# Shaping a nanobody against an acyl-CoA thioesterase

The target is an acyl-CoA thioesterase from Sphingomonadales, possibly a single domain of it: MGHVNNSVYLRWVQDAVVDYWQSVAPKEAVARHLWVAMKHEITYLKPSFLQDVVVADVVAEKVEGARAFFTTVVKRGEEVVSEIRSCWCCLDATSLRPVRLARDIAARFVGD

The starting binder is a 123-residue nanobody: QVQLQESGGGLVQPGGSLRLSCAASGDTSSINLMGWYRQAPGHQRELVAVKNRYGSAYYTESVKGRFTISRDNARKMVYLQMNSLKPEDTAVYYCNALPVRLGPSSIRLEFYWGQGTQVTVSS

In silico complex, binder last:
Amino acid sequence: MGHVNNSVYLRWVQDAVVDYWQSVAPKEAVARHLWVAMKHEITYLKPSFLQDVVVADVVAEKVEGARAFFTTVVKRGEEVVSEIRSCWCCLDATSLRPVRLARDIAARFVGD
Amino acid sequence: QVQLQESGGGLVQPGGSLRLSCAASGDTSSINLMGWYRQAPGHQRELVAVKNRYGSAYYTESVKGRFTISRDNARKMVYLQMNSLKPEDTAVYYCNALPVRLGPSSIRLEFYWGQGTQVTVSS
Repeated sequence: MGHVNNSVYLRWVQDAVVDYWQSVAPKEAVARHLWVAMKHEITYLKPSFLQDVVVADVVAEKVEGARAFFTTVVKRGEEVVSEIRSCWCCLDATSLRPVRLARDIAARFVGD
Repeated sequence: QVQLQESGGGLVQPGGSLRLSCAASGDTSSINLMGWYRQAPGHQRELVAVKNRYGSAYYTESVKGRFTISRDNARKMVYLQMNSLKPEDTAVYYCNALPVRLGPSSIRLEFYWGQGTQVTVSS
């Protein structure tokens, strides 16, 4: 078992996604919404050690209703060593129930 | 570019304490996560403790209750207070910082490491 503990990768990605949301969304939207990671699917393409990783690229693929989808590629230099597919759910900060993200806010999140 | 400089390593007896420091310089405004990893000879580098810029911290199980990570965001510093040290804590300790760069629909995490500081716990 020569692979890095995948919980470390997920912690990095989860913190980065939250930071991204806070940077692109209006302050009112940030205050009214919470994000919960629902699923991460990791595919190990090549053996790697933790110190070998140089870059992780996270791409916001789409937003559908209350859900946002991301793909992350983890790289050793230019070489992709792992791929992560993630689904996040947007919750109303008060009720804690899923809430559809308004189209104009969703466009900021995925760069439309 | 981020540069990381560790200090505070050394030789200590079992049960002793050390405080590691790490200073970040360069393009530090986008750093979210900072932390400490360690590597003993013949072993893989392992996470010890991390803390994000919002104050949330995580510790690997073997150091909980003995080690404390703290962070000074204004000075771009991260610290590791290591108490009740054991021979199995002997390792090179590495500072790590994770800047986050934002694109139109993408996020790039860049990984930076310090050169390491030796901690040796021996009777």

Residues are numbered sequentially along each chain, without an antibody scheme. The site spans a target helix carrying Trp12, Asp15, Ala16, Asp19 and Tyr20, and a target strand from Val54 to Ala60. The binder's CDR3 loop pairs with the strand, while CDR1 and CDR2 face the helix.

All structures and outcomes here come from computer prediction, not laboratory measurement. Each variant is compared with the parent sequence, the best design so far, and its changes carry forward only if it improves on that parent.

## CDR3 along the target strand

Problem: Would Ser106→Ile/Ile107→Gly make the binder better?

Solution: Probably not; it looks far worse, with no reliable binding pose. In the parent, Ser106 only grazes the target, but Ile107 packs against target Ala16, Val17, Tyr20 and Val58. Glycine has no side chain to fill that space, a likely cause, though the two changes are not separated here.

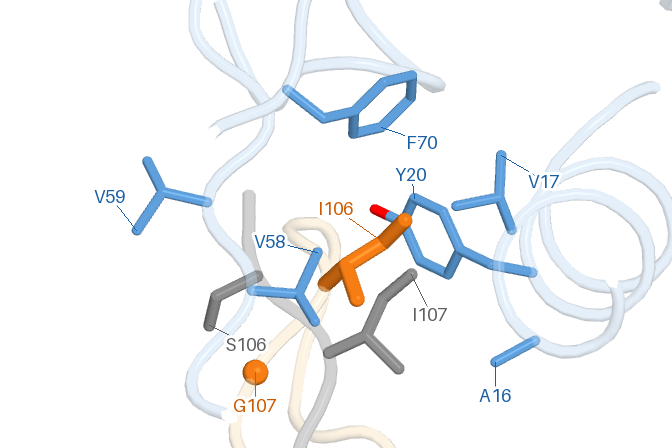
Ile107→Gly and Ser106→Ile near target Tyr20, Val58 and Val59, with old side chains gray, new ones orange and target residues blue. Only one of the repeated predictions is pictured each time, with dashes for its possible hydrogen bonds; only those that persist from model to model count as bonds in the text.

Problem: Does the Ile107→Asp variant lose affinity for the target?

Solution: Yes, a large loss is predicted, again without a dependable pose. This time the change stands alone. Aspartate would bring a charge into isoleucine's hydrophobic pocket, where shedding its water is presumably too costly.

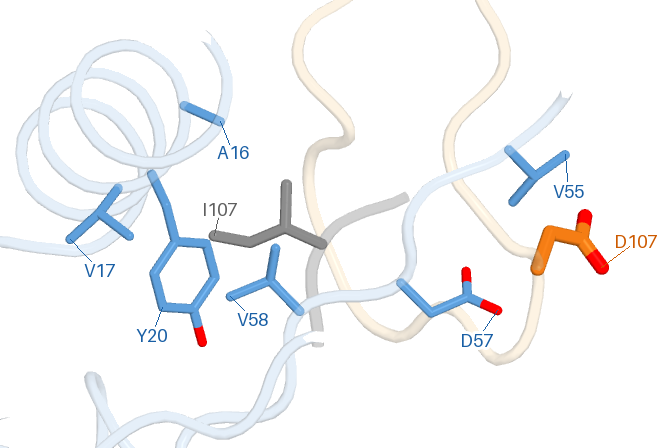
Ile107→Asp, laid onto the parent's pose, among target Ala16, Val17, Tyr20 and Val58.

Problem: Does Asn52→Ala/Leu98→Phe/Phe111→Trp bind more tightly or more loosely than the parent sequence?

Solution: Far more loosely, by prediction, and no convincing pose emerges. In the parent, Asn52 brushes target Asp15, while Leu98 and Phe111 both lean on target Trp12. Enlarging both may crowd that ring, but no single change can be blamed.

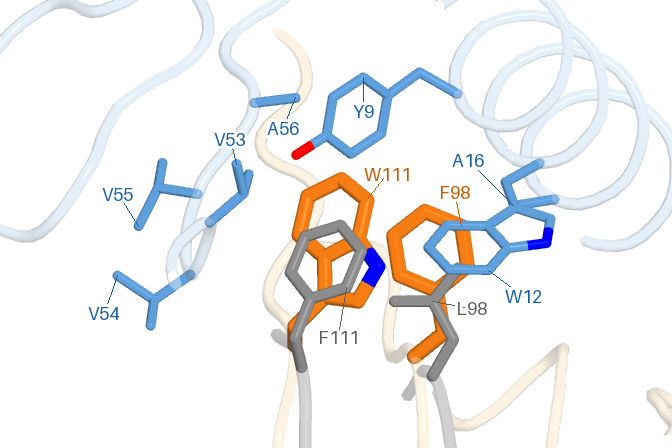
Phe111→Trp and Leu98→Phe around target Trp12 and Val53 to Ala56.

Problem: What happens to affinity with Tyr54→Arg/Leu98→Phe/Leu109→Ile?

Solution: Predicted affinity falls steeply. Arg54 lacks tyrosine's hydrogen bond to target Asp19. Phe98 still meets target Trp12, but Ile109 leaves that ring and touches target Val13. The backbone bond from binder Ser105 to target Ala60 also disappears, suggesting that CDR3 sits less well.

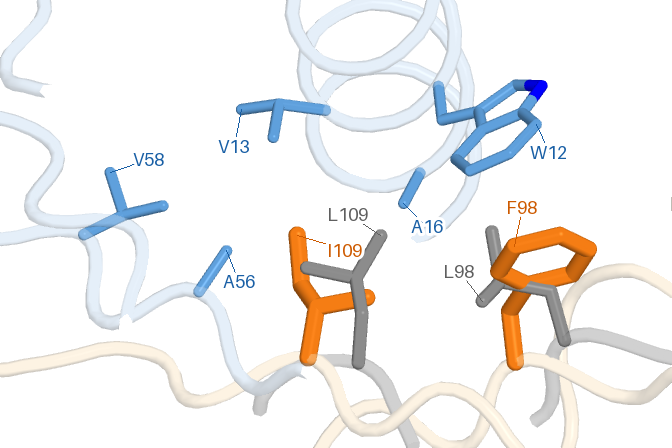
Leu109→Ile and Leu98→Phe near target Trp12, Val13, Ala16 and Ala56.

## Around the target helix

Problem: Would Tyr54→His/Ser105→Gly make the binder better?

Solution: Probably, yes, and this variant becomes the parent sequence. His54 gives up the hydrogen bond to target Asp19. Gly105 keeps the backbone bond to target Ala60 and adds one to target Tyr20, while binder Pro104 settles against target Gly111. Glycine's flexibility may ease this turn, although the credit belongs to the pair.

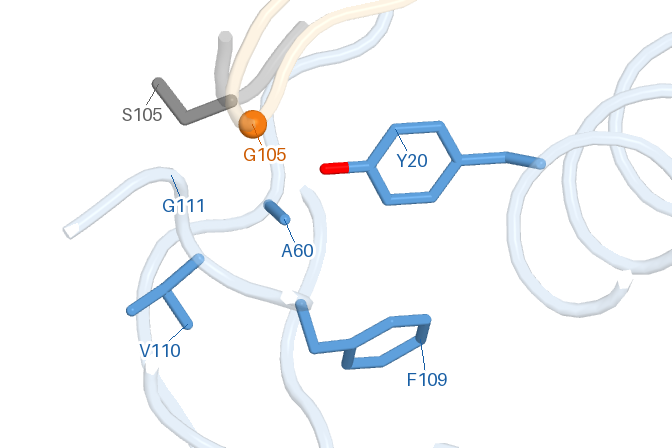
Ser105→Gly beside target Tyr20, Ala60 and Gly111.

Problem: Does the Asn32→Asp variant lose affinity?

Solution: No, predicted affinity is preserved, though the parent stays. Asn32 hardly reaches target Asp15 and Asp19. Asp32 puts a negative charge near Asp19, and binder Arg53 loses its salt bridge there. The contacts do not explain why this costs so little.

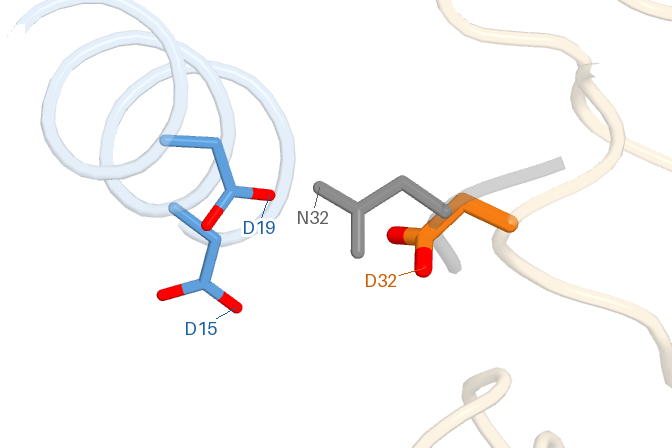
Asn32→Asp facing target Asp15 and Asp19.

Problem: Does Ser30→Arg/Asn32→Leu/Ser106→Tyr bind more tightly or more loosely?

Solution: More tightly, in the prediction, and all three changes carry forward. Each replaces a residue making little or no contact. Arg30 forms a salt bridge with target Asp19 and a hydrogen bond to target Ser23. Leu32 packs on target Asp15, Ala16 and Asp19, and Tyr106 rests on and hydrogen-bonds to target Asp57. Binder His54 also gains a bond to target Gln22, while Ile107 slips off target Val17. The longer side chains seem to reach unused surface, but their separate contributions are unknown.

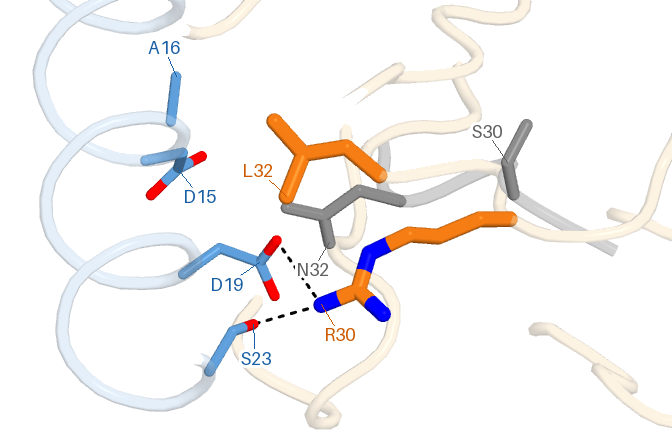
Asn32→Leu and Ser30→Arg along target Asp15, Ala16, Asp19 and Ser23.

## The two ends of the CDR3 strand

Problem: What happens to affinity with Gly105→Arg/Phe111→Tyr?

Solution: Computed affinity drops sharply. Tyr111 keeps phenylalanine's contacts, and Arg105 gains a salt bridge to target Asp112 but loses the backbone bond to target Tyr20. Binder Pro104 leaves target Gly111, and hydrogen bonds from binder Tyr106 and Tyr37 disappear. A disturbed turn may outweigh the new charge pair.

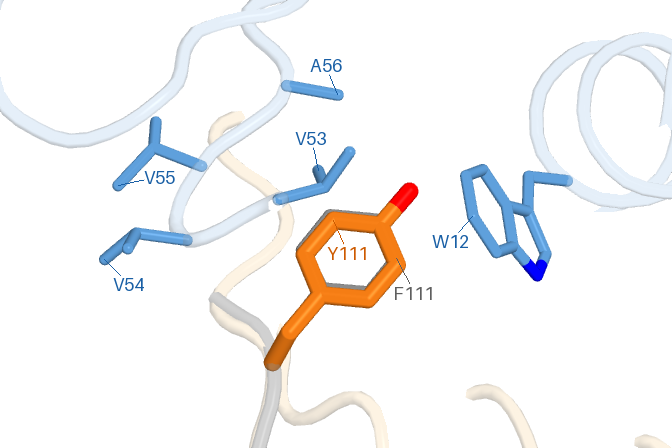
Phe111→Tyr against target Trp12 and Val53 to Ala56.

Problem: Would Arg53→Lys/Pro104→Arg make the binder better?

Solution: Probably not; it looks unchanged. Lys53 preserves the salt bridge to target Asp19. Arg104 touches target Gly111 as proline does, and adds hydrogen bonds to the backbone of Gly111 and Asp112. Bonds at the target's chain end, which may be mobile, perhaps count for little.

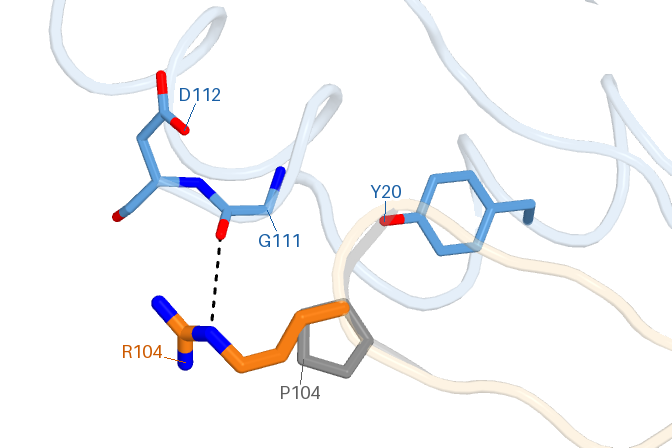
Pro104→Arg near target Tyr20, Gly111 and Asp112.

Problem: Does the Phe111→Trp variant lose affinity?

Solution: Yes, the predicted affinity is lower. The larger ring reaches target Tyr9 but leaves target Val53, and binder Leu109 and Tyr37 both lose contact with target Trp12. The extra bulk appears to displace its neighbours.

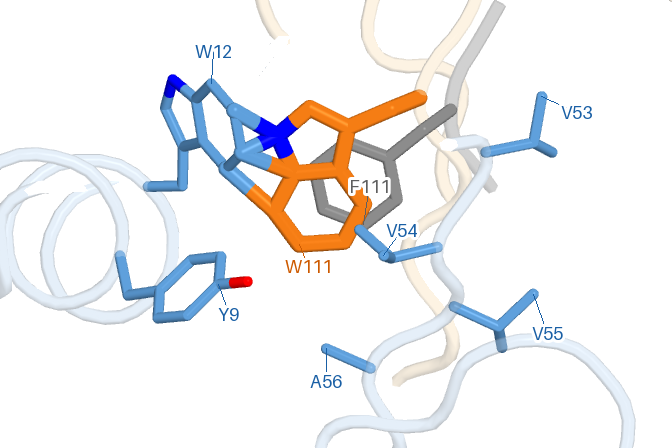
Phe111→Trp among target Tyr9, Trp12 and Val53 to Ala56.

Problem: Does Leu98→Phe/Gly105→Asn/Tyr106→Asn bind more tightly or more loosely?

Solution: Much more loosely, as modelled. Asn105 touches target Val110 but loses the backbone bond to target Tyr20, and Asn106 exchanges tyrosine's hold on target Asp57 for contact with Val59. Phe98 stays on target Trp12, while binder Leu109 comes off it. Any of these losses could matter.

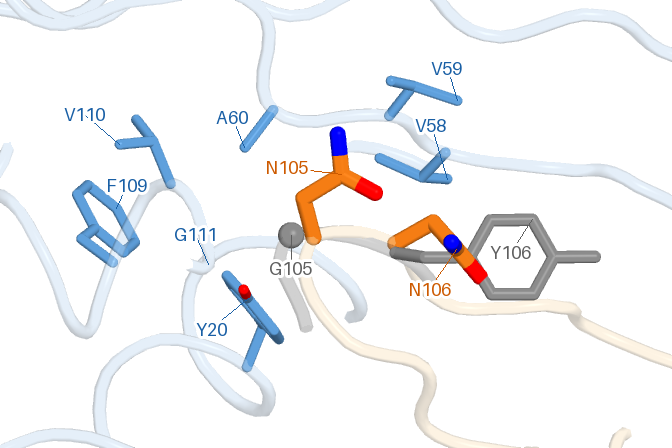
Gly105→Asn and Tyr106→Asn near target Tyr20, Val59, Ala60 and Val110.

## Across the three loops

Problem: What happens to affinity with Leu32→His/Pro104→Ile/Tyr106→Val?

Solution: It is predicted to fall a long way. Ile104 retains the contact with target Gly111, but His32 misses target Ala16, and the short, nonpolar Val106 cannot hydrogen-bond to target Asp57. Binder Arg30 and His54 also lose their bonds to target Ser23 and Gln22, so the weakening seems spread across helix and strand.

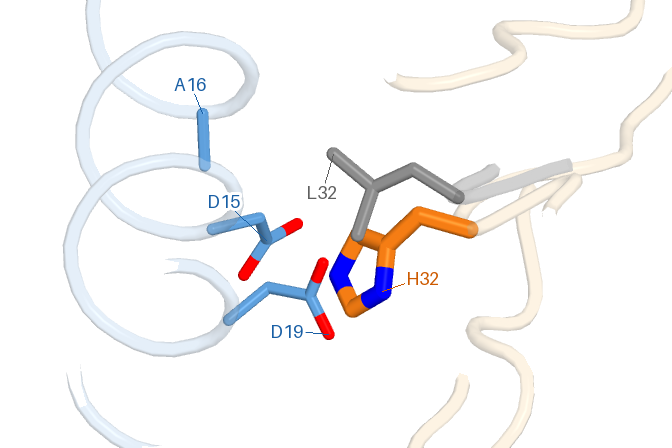
Leu32→His beside target Asp15, Ala16 and Asp19.

Problem: Would Tyr58→Glu make the binder better?

Solution: Probably not; it looks about the same. Packing against target Arg11 gives way to a salt bridge with it. Binder Asn52 and Ser56 gain hydrogen bonds, while Arg30 and Tyr37 lose theirs. The gains and losses may simply cancel.

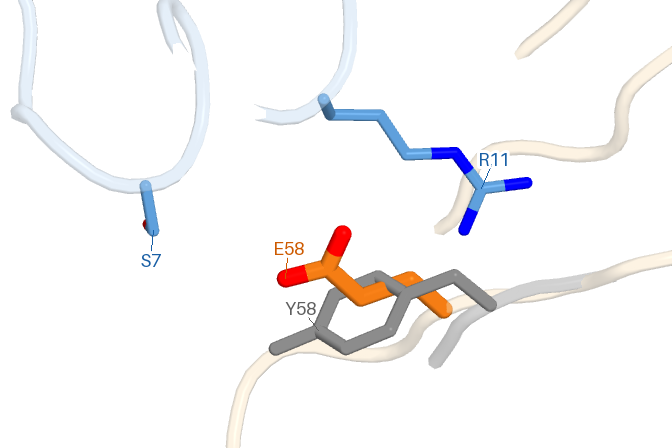
Tyr58→Glu near target Ser7 and Arg11.

Problem: Does the Phe111→Asn variant lose affinity?

Solution: No, it is predicted to gain affinity, and it becomes the parent sequence. Asn111 no longer packs on target Val53, Val55 or Ala56, but keeps Trp12 and the backbone pairing with Val54. It adds a hydrogen bond to the backbone of target Val53, although binder Arg30 and Tyr37 lose hydrogen bonds elsewhere. A small polar side chain seems to suit this strand end better than a large ring.

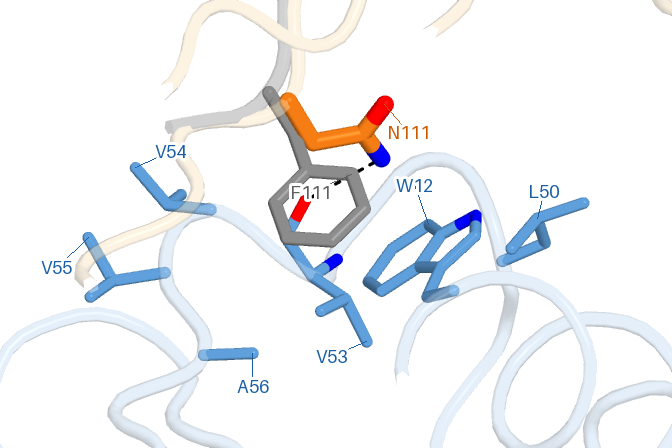
Phe111→Asn beside target Trp12, Val53 and Val54.

Problem: Does Asn52→Lys/Gly105→Phe/Asn111→Met bind more tightly or more loosely?

Solution: Far more loosely, according to the prediction. Lys52 gains a salt bridge to target Asp15, and Phe105 keeps its backbone bonds while packing on target Phe109 to Gly111. However, Met111 cannot make asparagine's bond to target Val53, and binder Arg53 and His54 both let go of target Asp19. The new contacts apparently fail to compensate.

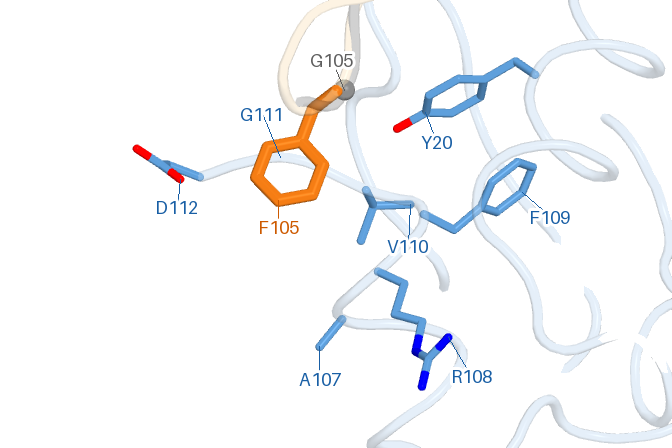
Gly105→Phe near target Tyr20, Phe109, Val110 and Gly111.

Problem: What happens to affinity with Leu32→His/Tyr58→Asn?

Solution: Expected affinity falls heavily. His32 gains a hydrogen bond to the backbone of target Asp15 but loses Ala16, and Asn58 no longer holds target Arg11. Binder Ile107 and Leu109 pick up some packing, yet the losses along the helix, from either change or both, seem to matter more.

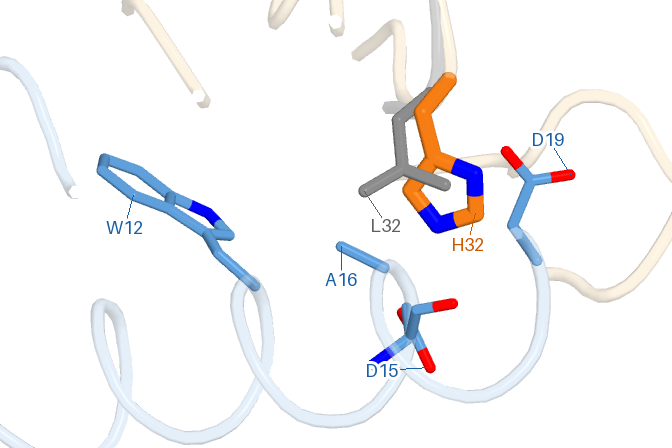
Leu32→His near target Trp12, Asp15, Ala16 and Asp19.

## The whole interface

The best design carries Ser30→Arg/Asn32→Leu/Tyr54→His/Ser105→Gly/Ser106→Tyr/Phe111→Asn. It has a confidently modelled interface and is predicted to bind far better than the start.

Its sequence is: QVQLQESGGGLVQPGGSLRLSCAASGDTSRILLMGWYRQAPGHQRELVAVKNRHGSAYYTESVKGRFTISRDNARKMVYLQMNSLKPEDTAVYYCNALPVRLGPGYIRLENYWGQGTQVTVSS

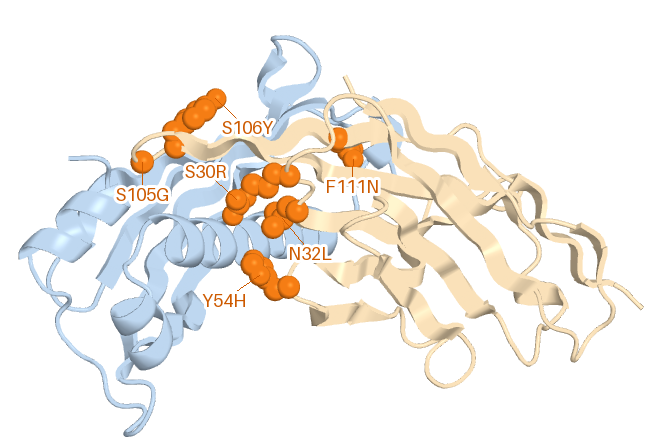
The final complex, with the target pale blue, the binder pale orange and side chains that differ from the start as orange spheres.

The predictions favor a CDR3 that pairs its backbone with the target strand through binder positions 105, 107, 109 and 111. Hydrophobic Ile107 and Leu109 fill the space between strand and helix, with Leu98 and Leu109 on target Trp12. Position 111 does best with small, polar asparagine. Glycine at 105 and tyrosine at 106 are also favored, though neither is tested alone, and Tyr106 joins Arg108 in engaging target Asp57.

Along the helix, the predictions favor positive or hydrogen-bonding side chains at binder positions 30, 53 and 54 around target Asp19, leucine at 32 over target Ala16, and either tyrosine or glutamate at 58 against target Arg11.

They argue most directly against aspartate at 107 and tryptophan at 111. Phenylalanine at 98, histidine at 32 and replacements for Gly105 appear only in much poorer combinations, so they call for caution. An added salt bridge is no guarantee of better predicted binding, especially when existing contacts are lost along with it.